# Side-chain substitutions in a minibinder against a BrnT family toxin

A phenylalanine ends the chain of the target, a bacterial BrnT family toxin, just beyond its last helix. The site considered here included that aromatic residue, the helix and neighbouring strands and loops. The binder was a helical miniprotein of 94 residues.

Target sequence: MCFLRRCQSPQWDESFDPAEDLSNQGKHGVSLALAVELDWEAARVWVDERIEYGEARMIALAPKTGILYYVAFVDRSRARRIISLRHANRREVKHYVQRF

Starting binder: DDEDQLEFLVLMMKKNEAAFLRLLSRAKSPEDQKEFTEMIEYVSNNLSLSDVELVFSSISKYLSKAKKGGASSEQIAFIENLLKILEKGIKRKQ

Predicted complex (target, then binder):
Amino acid sequence: MCFLRRCQSPQWDESFDPAEDLSNQGKHGVSLALAVELDWEAARVWVDERIEYGEARMIALAPKTGILYYVAFVDRSRARRIISLRHANRREVKHYVQRF
Amino acid sequence: DDEDQLEFLVLMMKKNEAAFLRLLSRAKSPEDQKEFTEMIEYVSNNLSLSDVELVFSSISKYLSKAKKGGASSEQIAFIENLLKILEKGIKRKQ
Repeated sequence: MCFLRRCQSPQWDESFDPAEDLSNQGKHGVSLALAVELDWEAARVWVDERIEYGEARMIALAPKTGILYYVAFVDRSRARRIISLRHANRREVKHYVQRF
Repeated sequence: DDEDQLEFLVLMMKKNEAAFLRLLSRAKSPEDQKEFTEMIEYVSNNLSLSDVELVFSSISKYLSKAKKGGASSEQIAFIENLLKILEKGIKRKQ
């Protein structure tokens, strides 16, 4: 059935490297810890095809309140490692909205 | 960046009322409500009369449903405040 909205109970153990978090805060003004607050049920997710190493990087556009975020992450088993997080830019906003 | 955030909210309001109202319904904490209120203040002050009227209409319908659905008094007060802000904007633009 539709488990994604009701079964948010399977927790992704969201994690991040502290050094990457500091870098993200310096570059974008946002902590990677914000990812736990995103509406992942409303997220648009795809594979980052520009990355050609062992683990596939994923990209999501996901909202929190009235702000759309761009997040790069890797999923492994039930662990989600957040790599970068920023506000979506105008092109990304338009792309997200068009899919509705 | 404030311009991109405004564009997201406006586009959601225009293109997918249900998705916009989902964002509103998730604004439960005082911090989230303050952020949403500030965005609605910007909408009220800076967008066209027709856009502000559209948002007002959508939120008004949602308030009616939220009251019937048993929303908390705090949530109802938050939504009513958004409507007051939008109403002021409509009045200024007429």

All structures were computed, and each effect came from comparing predicted interfaces rather than from measurement. Each step altered the parent sequence, meaning the best design up to that point. The starting binder could not be placed reliably on the target.

## Step 1: Met12Ala + Ala19Asp

Under Met12Ala + Ala19Asp, the predicted interface became weaker. The pair shortened a hydrophobic side chain in the binder's first helix and added a negative charge to its second. Neither parent nor variant had a dependable position on the target, so contacts could not explain the decline.

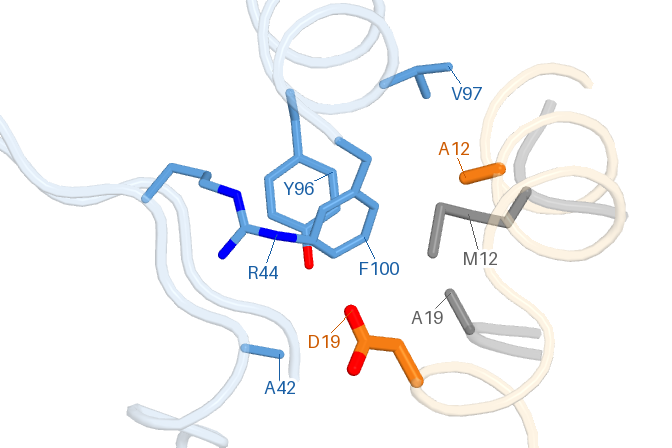
Met12Ala + Ala19Asp with target Tyr96, Val97 and Phe100, showing old side chains in gray, new ones in orange and target residues in blue. Only one of the repeated predictions is pictured each time, with dashes for its possible hydrogen bonds; a bond that most other predictions lack is treated as absent in the text.

## Step 2: Lys15Arg

Judged against the parent sequence, the Lys15Arg variant's modelled hold was neither firmer nor looser. Arginine preserved the length and positive charge of this first-helix side chain fairly closely. The binding arrangement remained uncertain, and lysine stayed.

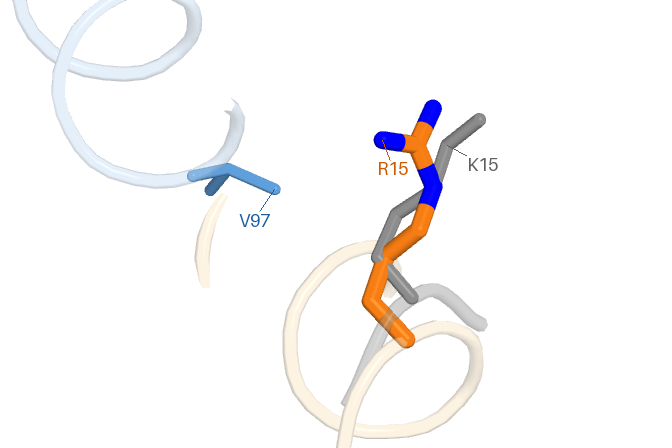
Lys15Arg with target Val97.

## Step 3: Phe8Tyr + Glu35Lys

Carrying Phe8Tyr + Glu35Lys, the binder was impaired in predicted binding. A first-helix ring gained a hydroxyl, and a third-helix charge was reversed. With the complex still poorly defined, neither substitution could be singled out.

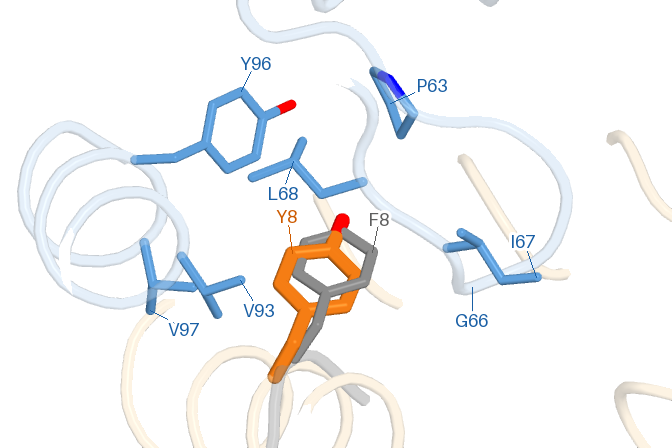
Phe8Tyr with target Pro63, Leu68, Val93 and Tyr96.

## Step 4: Met39Gln

With Met39Gln, the computed interface became much stronger, and this variant became the parent sequence. The binder now settled into a defined position, with the new third-helix glutamine grazing target Gly66 and Ile67. A polar amide may have suited the exposed backbone of that loop better than methionine, although such light contact hardly explained so large a gain.

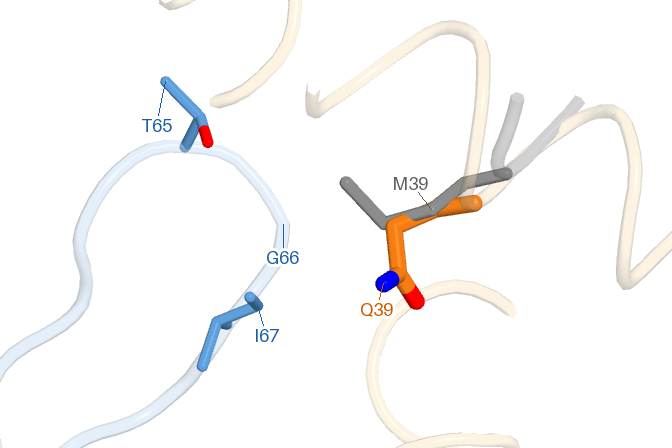
Met39Gln with target Thr65, Gly66 and Ile67.

## Step 5: Asn16Met

The Asn16Met variant's predicted hold was far looser than the parent's. Asparagine, in the loop after the binder's first helix, had rested against target Phe100, whereas methionine only brushed Val97. Binder Met12 and Lys15 also lost Phe100, despite gains elsewhere that included a salt bridge from binder Asp4 to target Arg90. The longer side chain probably fitted poorly beside the target's terminus.

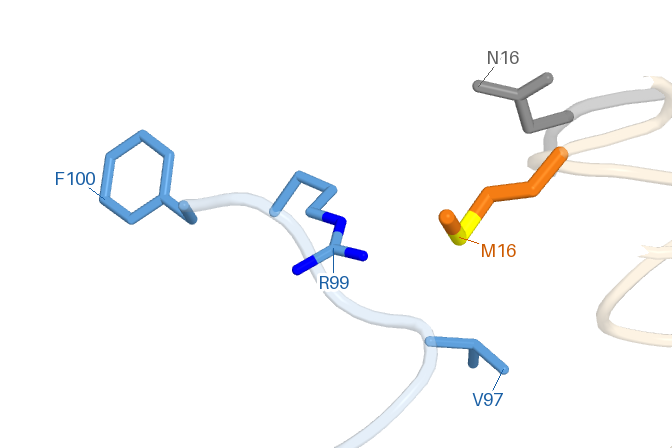
Asn16Met with target Val97 and Phe100.

## Step 6: Lys15Asn + Arg26Tyr

Bearing Lys15Asn + Arg26Tyr, the binder was severely impaired in modelled binding. Lys15 had lain along target Val97, Gln98 and Phe100, while Arg26, in the second helix, had formed a salt bridge with target Asp39. Both positive charges were removed, and the binder could no longer be placed reliably. Either substitution might have been responsible.

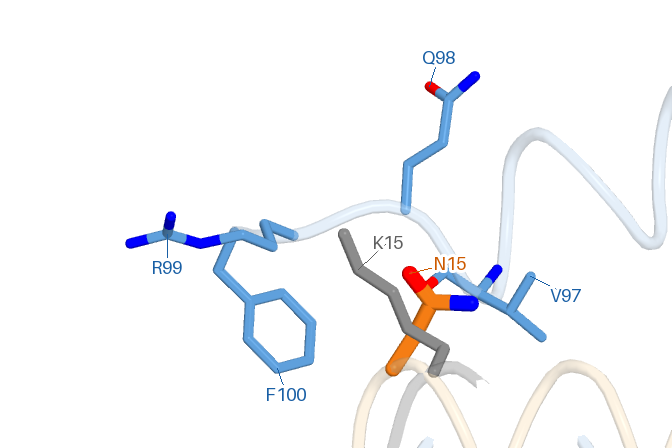
Lys15Asn with target Val97, Gln98 and Phe100.

## Step 7: Gln39Thr

Under Gln39Thr, the predicted interface became much weaker. Glutamine had just reached target Gly66 and Ile67, but threonine made no lasting contact. Binder Gln5 also lost target Leu68, and Lys15 lost Gln98 and Phe100. Polarity alone was apparently insufficient, since the short, branched threonine lacked glutamine's reach.

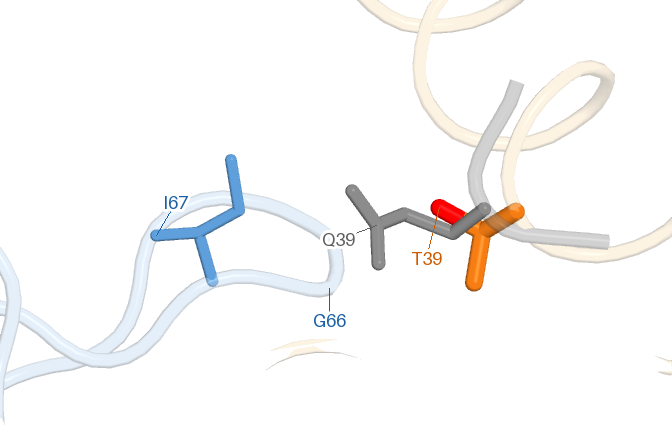
Gln39Thr with target Gly66 and Ile67.

## Step 8: Glu35Tyr

Against the parent sequence, the Glu35Tyr variant's computed grip was far looser. Glutamate had formed a salt bridge with target Lys64, while tyrosine leaned on Gly66 and Ile67 instead. Binder Asp32 gained a hydrogen bond to target Thr65, but Asp4 and Gln5 lost contacts. The ring seemed a poor exchange for the charge pair.

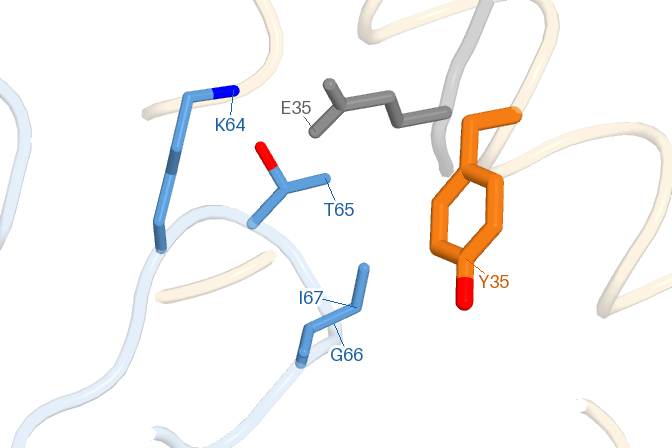
Glu35Tyr with target Lys64, Gly66 and Ile67.

## Step 9: Arg26Met + Ser44Ala

Carrying Arg26Met + Ser44Ala, the binder was impaired in expected binding. Methionine still touched target Asp39 but could not reproduce arginine's salt bridge. Position 44, in the binder's third helix, made no persistent contact in either form. The lost charge was therefore the likelier cause, though it was not tested alone.

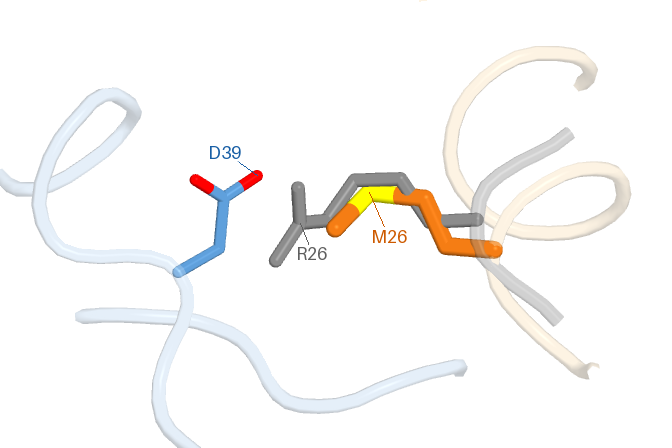
Arg26Met with target Asp39.

## Step 10: Lys15Met

With Lys15Met, the modelled interface became much weaker. Lysine's contacts with target Val97, Gln98 and Phe100 gave way to an uncertain placement of the whole binder. Methionine offers similar length without charge, so the positive tip may have mattered, although lysine had shown no salt bridge. Arginine's neutral result agreed with this, but came from a poorly defined complex.

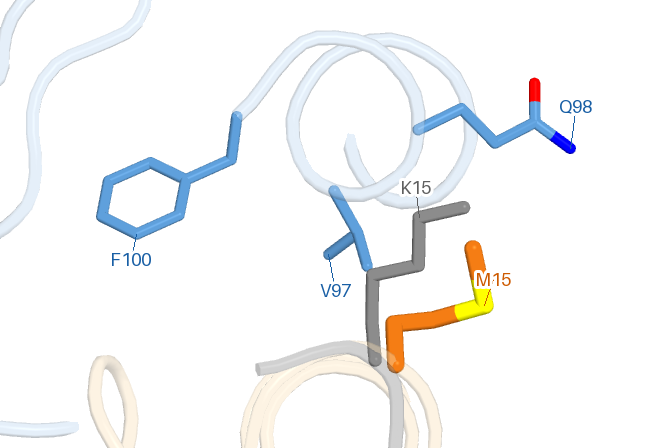
Lys15Met with target Val97, Gln98 and Phe100.

## Step 11: Asp2Tyr

The Asp2Tyr variant's predicted hold was firmer than the parent's, and it was carried forward. Aspartate, near the start of the first helix, had skimmed target His87, while tyrosine made no consistent contact. Binder Glu35 and Phe36 gained contacts with target Thr65, including a hydrogen bond from Glu35, as Asp4 and Gln5 lost some of theirs. The benefit appeared indirect, perhaps a shift in how the binder sat.

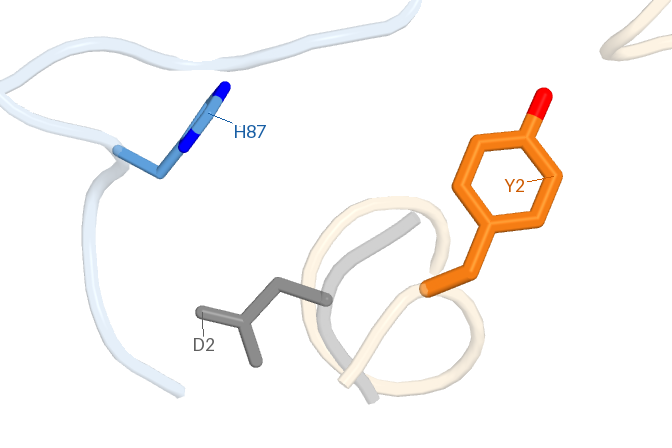
Asp2Tyr with target His87.

## Step 12: Met12Tyr + Asp32Val

With Met12Tyr + Asp32Val, the binder was greatly impaired in computed binding. Met12 had pressed against target Phe100. Asp32, in the third helix, had touched target Thr65 and paired with Lys64, although it lay near the like-charged Glu37. The variant had no reliable placement, and crowding by tyrosine could not be separated from loss of the salt bridge.

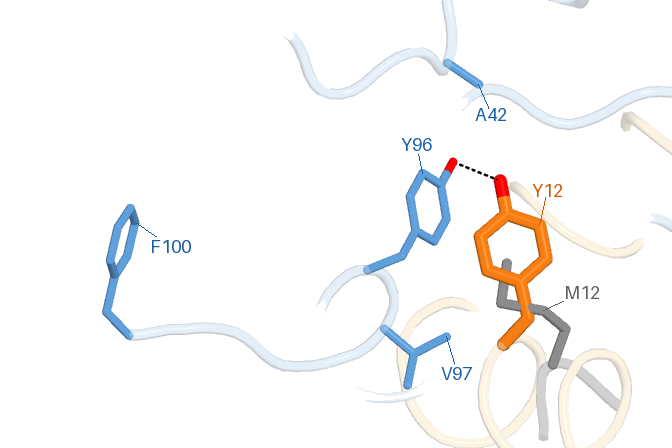
Met12Tyr with target Tyr96, Val97 and Phe100.

## Step 13: Gln39Arg

Under Gln39Arg, the predicted interface became weaker. In this parent, glutamine hydrogen-bonded to target Thr65 and the backbone of Gly66. Arginine made neither bond and merely grazed Gly66 and Ile67, and new contacts from binder Asp4 and Gln5 did not compensate. Taken with methionine and threonine, this suggested that the loop favored a neutral amide of glutamine's length.

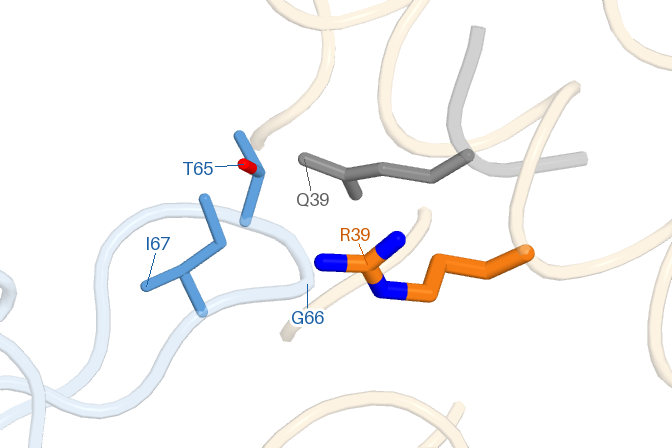
Gln39Arg with target Thr65, Gly66 and Ile67.

## Step 14: Leu6Thr

Judged against the parent sequence, the Leu6Thr variant's modelled hold was looser. Leucine, in the first helix, had nestled against target Ile67, a contact that threonine did not maintain. Binder Gln5 picked up Ile67 and hydrogen bonds to the target backbone, but Glu35 lost Thr65. The larger hydrophobic side chain was probably the better partner for isoleucine.

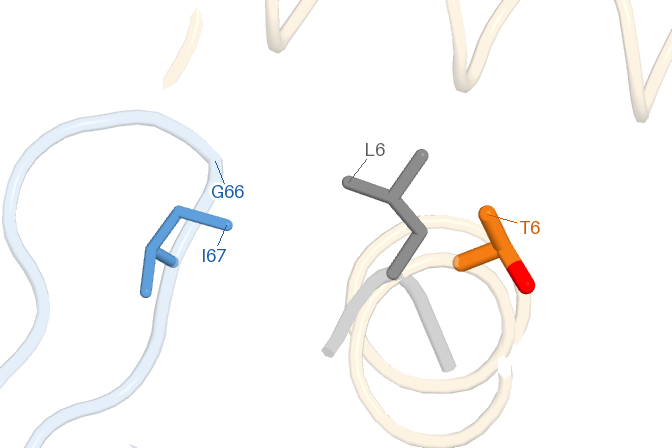
Leu6Thr with target Gly66 and Ile67.

## Step 15: Leu11Gln + Asn16Ser

Carrying Leu11Gln + Asn16Ser, the binder was improved in predicted binding, and both substitutions entered the parent sequence. Glutamine kept leucine's contact from the first helix to target Val97. Serine sat against target Phe100, which asparagine had by then only brushed. Binder Asp4 gained a salt bridge with target Arg90, and Met12 reached Tyr96. A small residue at position 16 may have eased the fit, but the credit belonged to the pair.

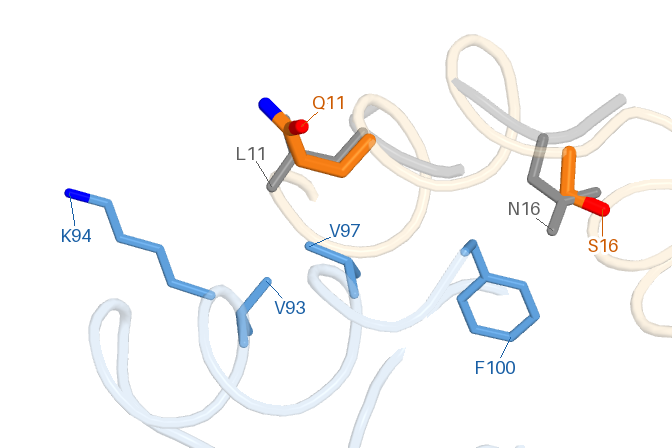
Leu11Gln + Asn16Ser with target Val93, Val97 and Phe100.

## Step 16: Arg26Lys + Ile59Thr

Under Arg26Lys + Ile59Thr, the computed interface became stronger, and the pair was kept. Position 26 stayed positive but switched its salt bridge from target Asp39 to Glu41. Binder Arg22 gave up Glu41 and met Phe100, which Ser16 left, while Gln11 reached target Val93. Position 59, in the fourth helix, had no stable target contact before or after. Rearranged charge pairs were a plausible cause, though a contribution from threonine could not be excluded.

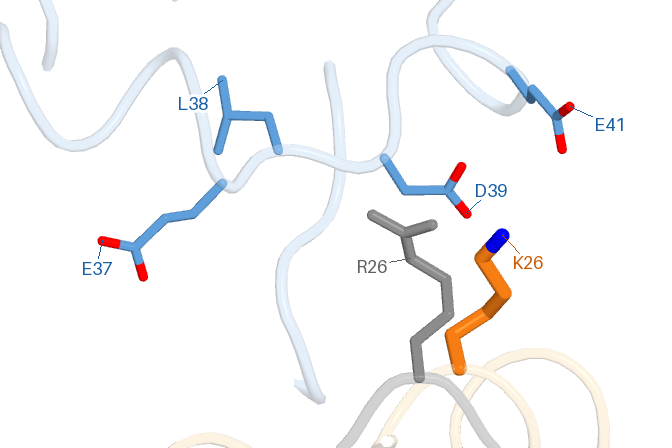
Arg26Lys with target Asp39 and Glu41.

## Step 17: Gln11Tyr + Gln39Thr

The Gln11Tyr + Gln39Thr variant's expected hold was far looser than the parent's. Tyrosine added target Lys94 to glutamine's contacts with Val93 and Val97, but threonine forfeited the hydrogen bonds to Thr65 and Gly66. Binder Leu9 lost its backbone hydrogen bond to Gly66, and Lys26 lost its salt bridge. Gln39Thr had been damaging alone, making it the likelier cause without clearing tyrosine.

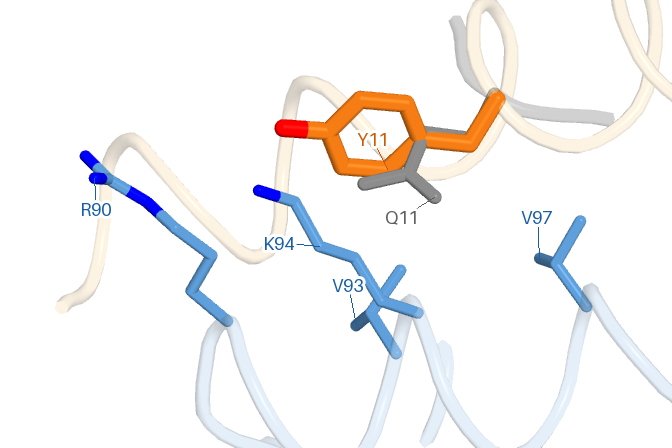
Gln11Tyr with target Val93, Lys94 and Val97.

## Step 18: Gln39Arg + Glu53Lys

Bearing Gln39Arg + Glu53Lys, the binder was severely impaired in predicted binding. Arginine lay against target Gly66 without glutamine's hydrogen bonds, and the backbone bond from binder Leu9 again disappeared. Position 53, in the fourth helix, made no lasting contact with either charge. The decline exceeded that of Gln39Arg alone, but the parent had also changed, so the difference could not be assigned to lysine.

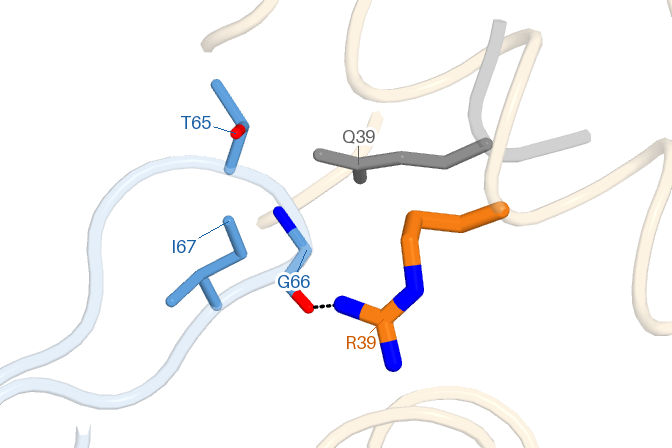
Gln39Arg with target Thr65, Gly66 and Ile67.

## What the target favored

The best design came from step 16 and carried Asp2Tyr + Leu11Gln + Asn16Ser + Arg26Lys + Met39Gln + Ile59Thr. Its predicted binding was far better than that of the starting binder, and its interface was modelled with confidence.

Final binder: DYEDQLEFLVQMMKKSEAAFLRLLSKAKSPEDQKEFTEQIEYVSNNLSLSDVELVFSSTSKYLSKAKKGGASSEQIAFIENLLKILEKGIKRKQ

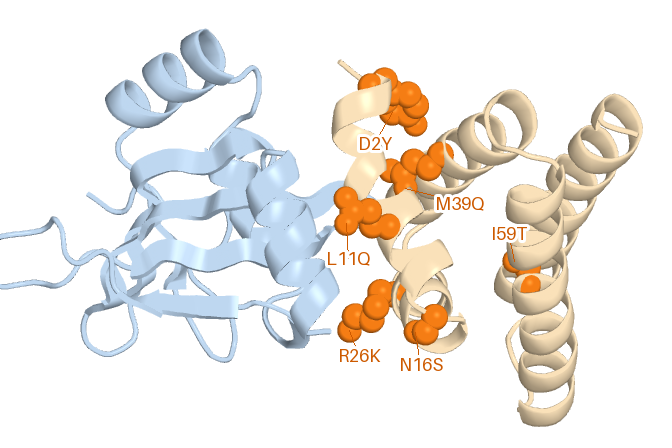
The final complex, with the target in pale blue, the binder in pale orange and side chains that differ from the start as orange spheres.

The predictions favored a largely hydrophobic face on the binder's first helix. Phe8 lay among target Pro63, Gly66, Ile67, Leu68, Val93, Tyr96 and Val97. Leu6 covered target Ile67, and Met12 met Val97 and Phe100, with Gln11 and Lys15 also against Val97. Binder Ala19 and Arg22 completed the surroundings of the terminal phenylalanine.

Polar partners were favored around the target loop. Binder Gln39 hydrogen-bonded to Thr65 and the Gly66 backbone, and the backbone of Leu9 also bonded to Gly66. Complementary charges completed the interface: binder Asp32 and Glu35 paired with target Lys64, Asp4 and Glu7 with Arg90, Arg22 with Asp39, and Lys26 with Glu41. Several of these binder residues were never varied alone, so their roles rested mainly on modelled contacts.

Overall, the predictions favored glutamine at binder position 39, leucine at 6, a small polar residue at 16, an acid at 35 and positive side chains at 15 and 26. They argued against methionine, threonine or arginine at 39, threonine at 6, methionine at 15 or 16, and trading a salt bridge for hydrophobic bulk.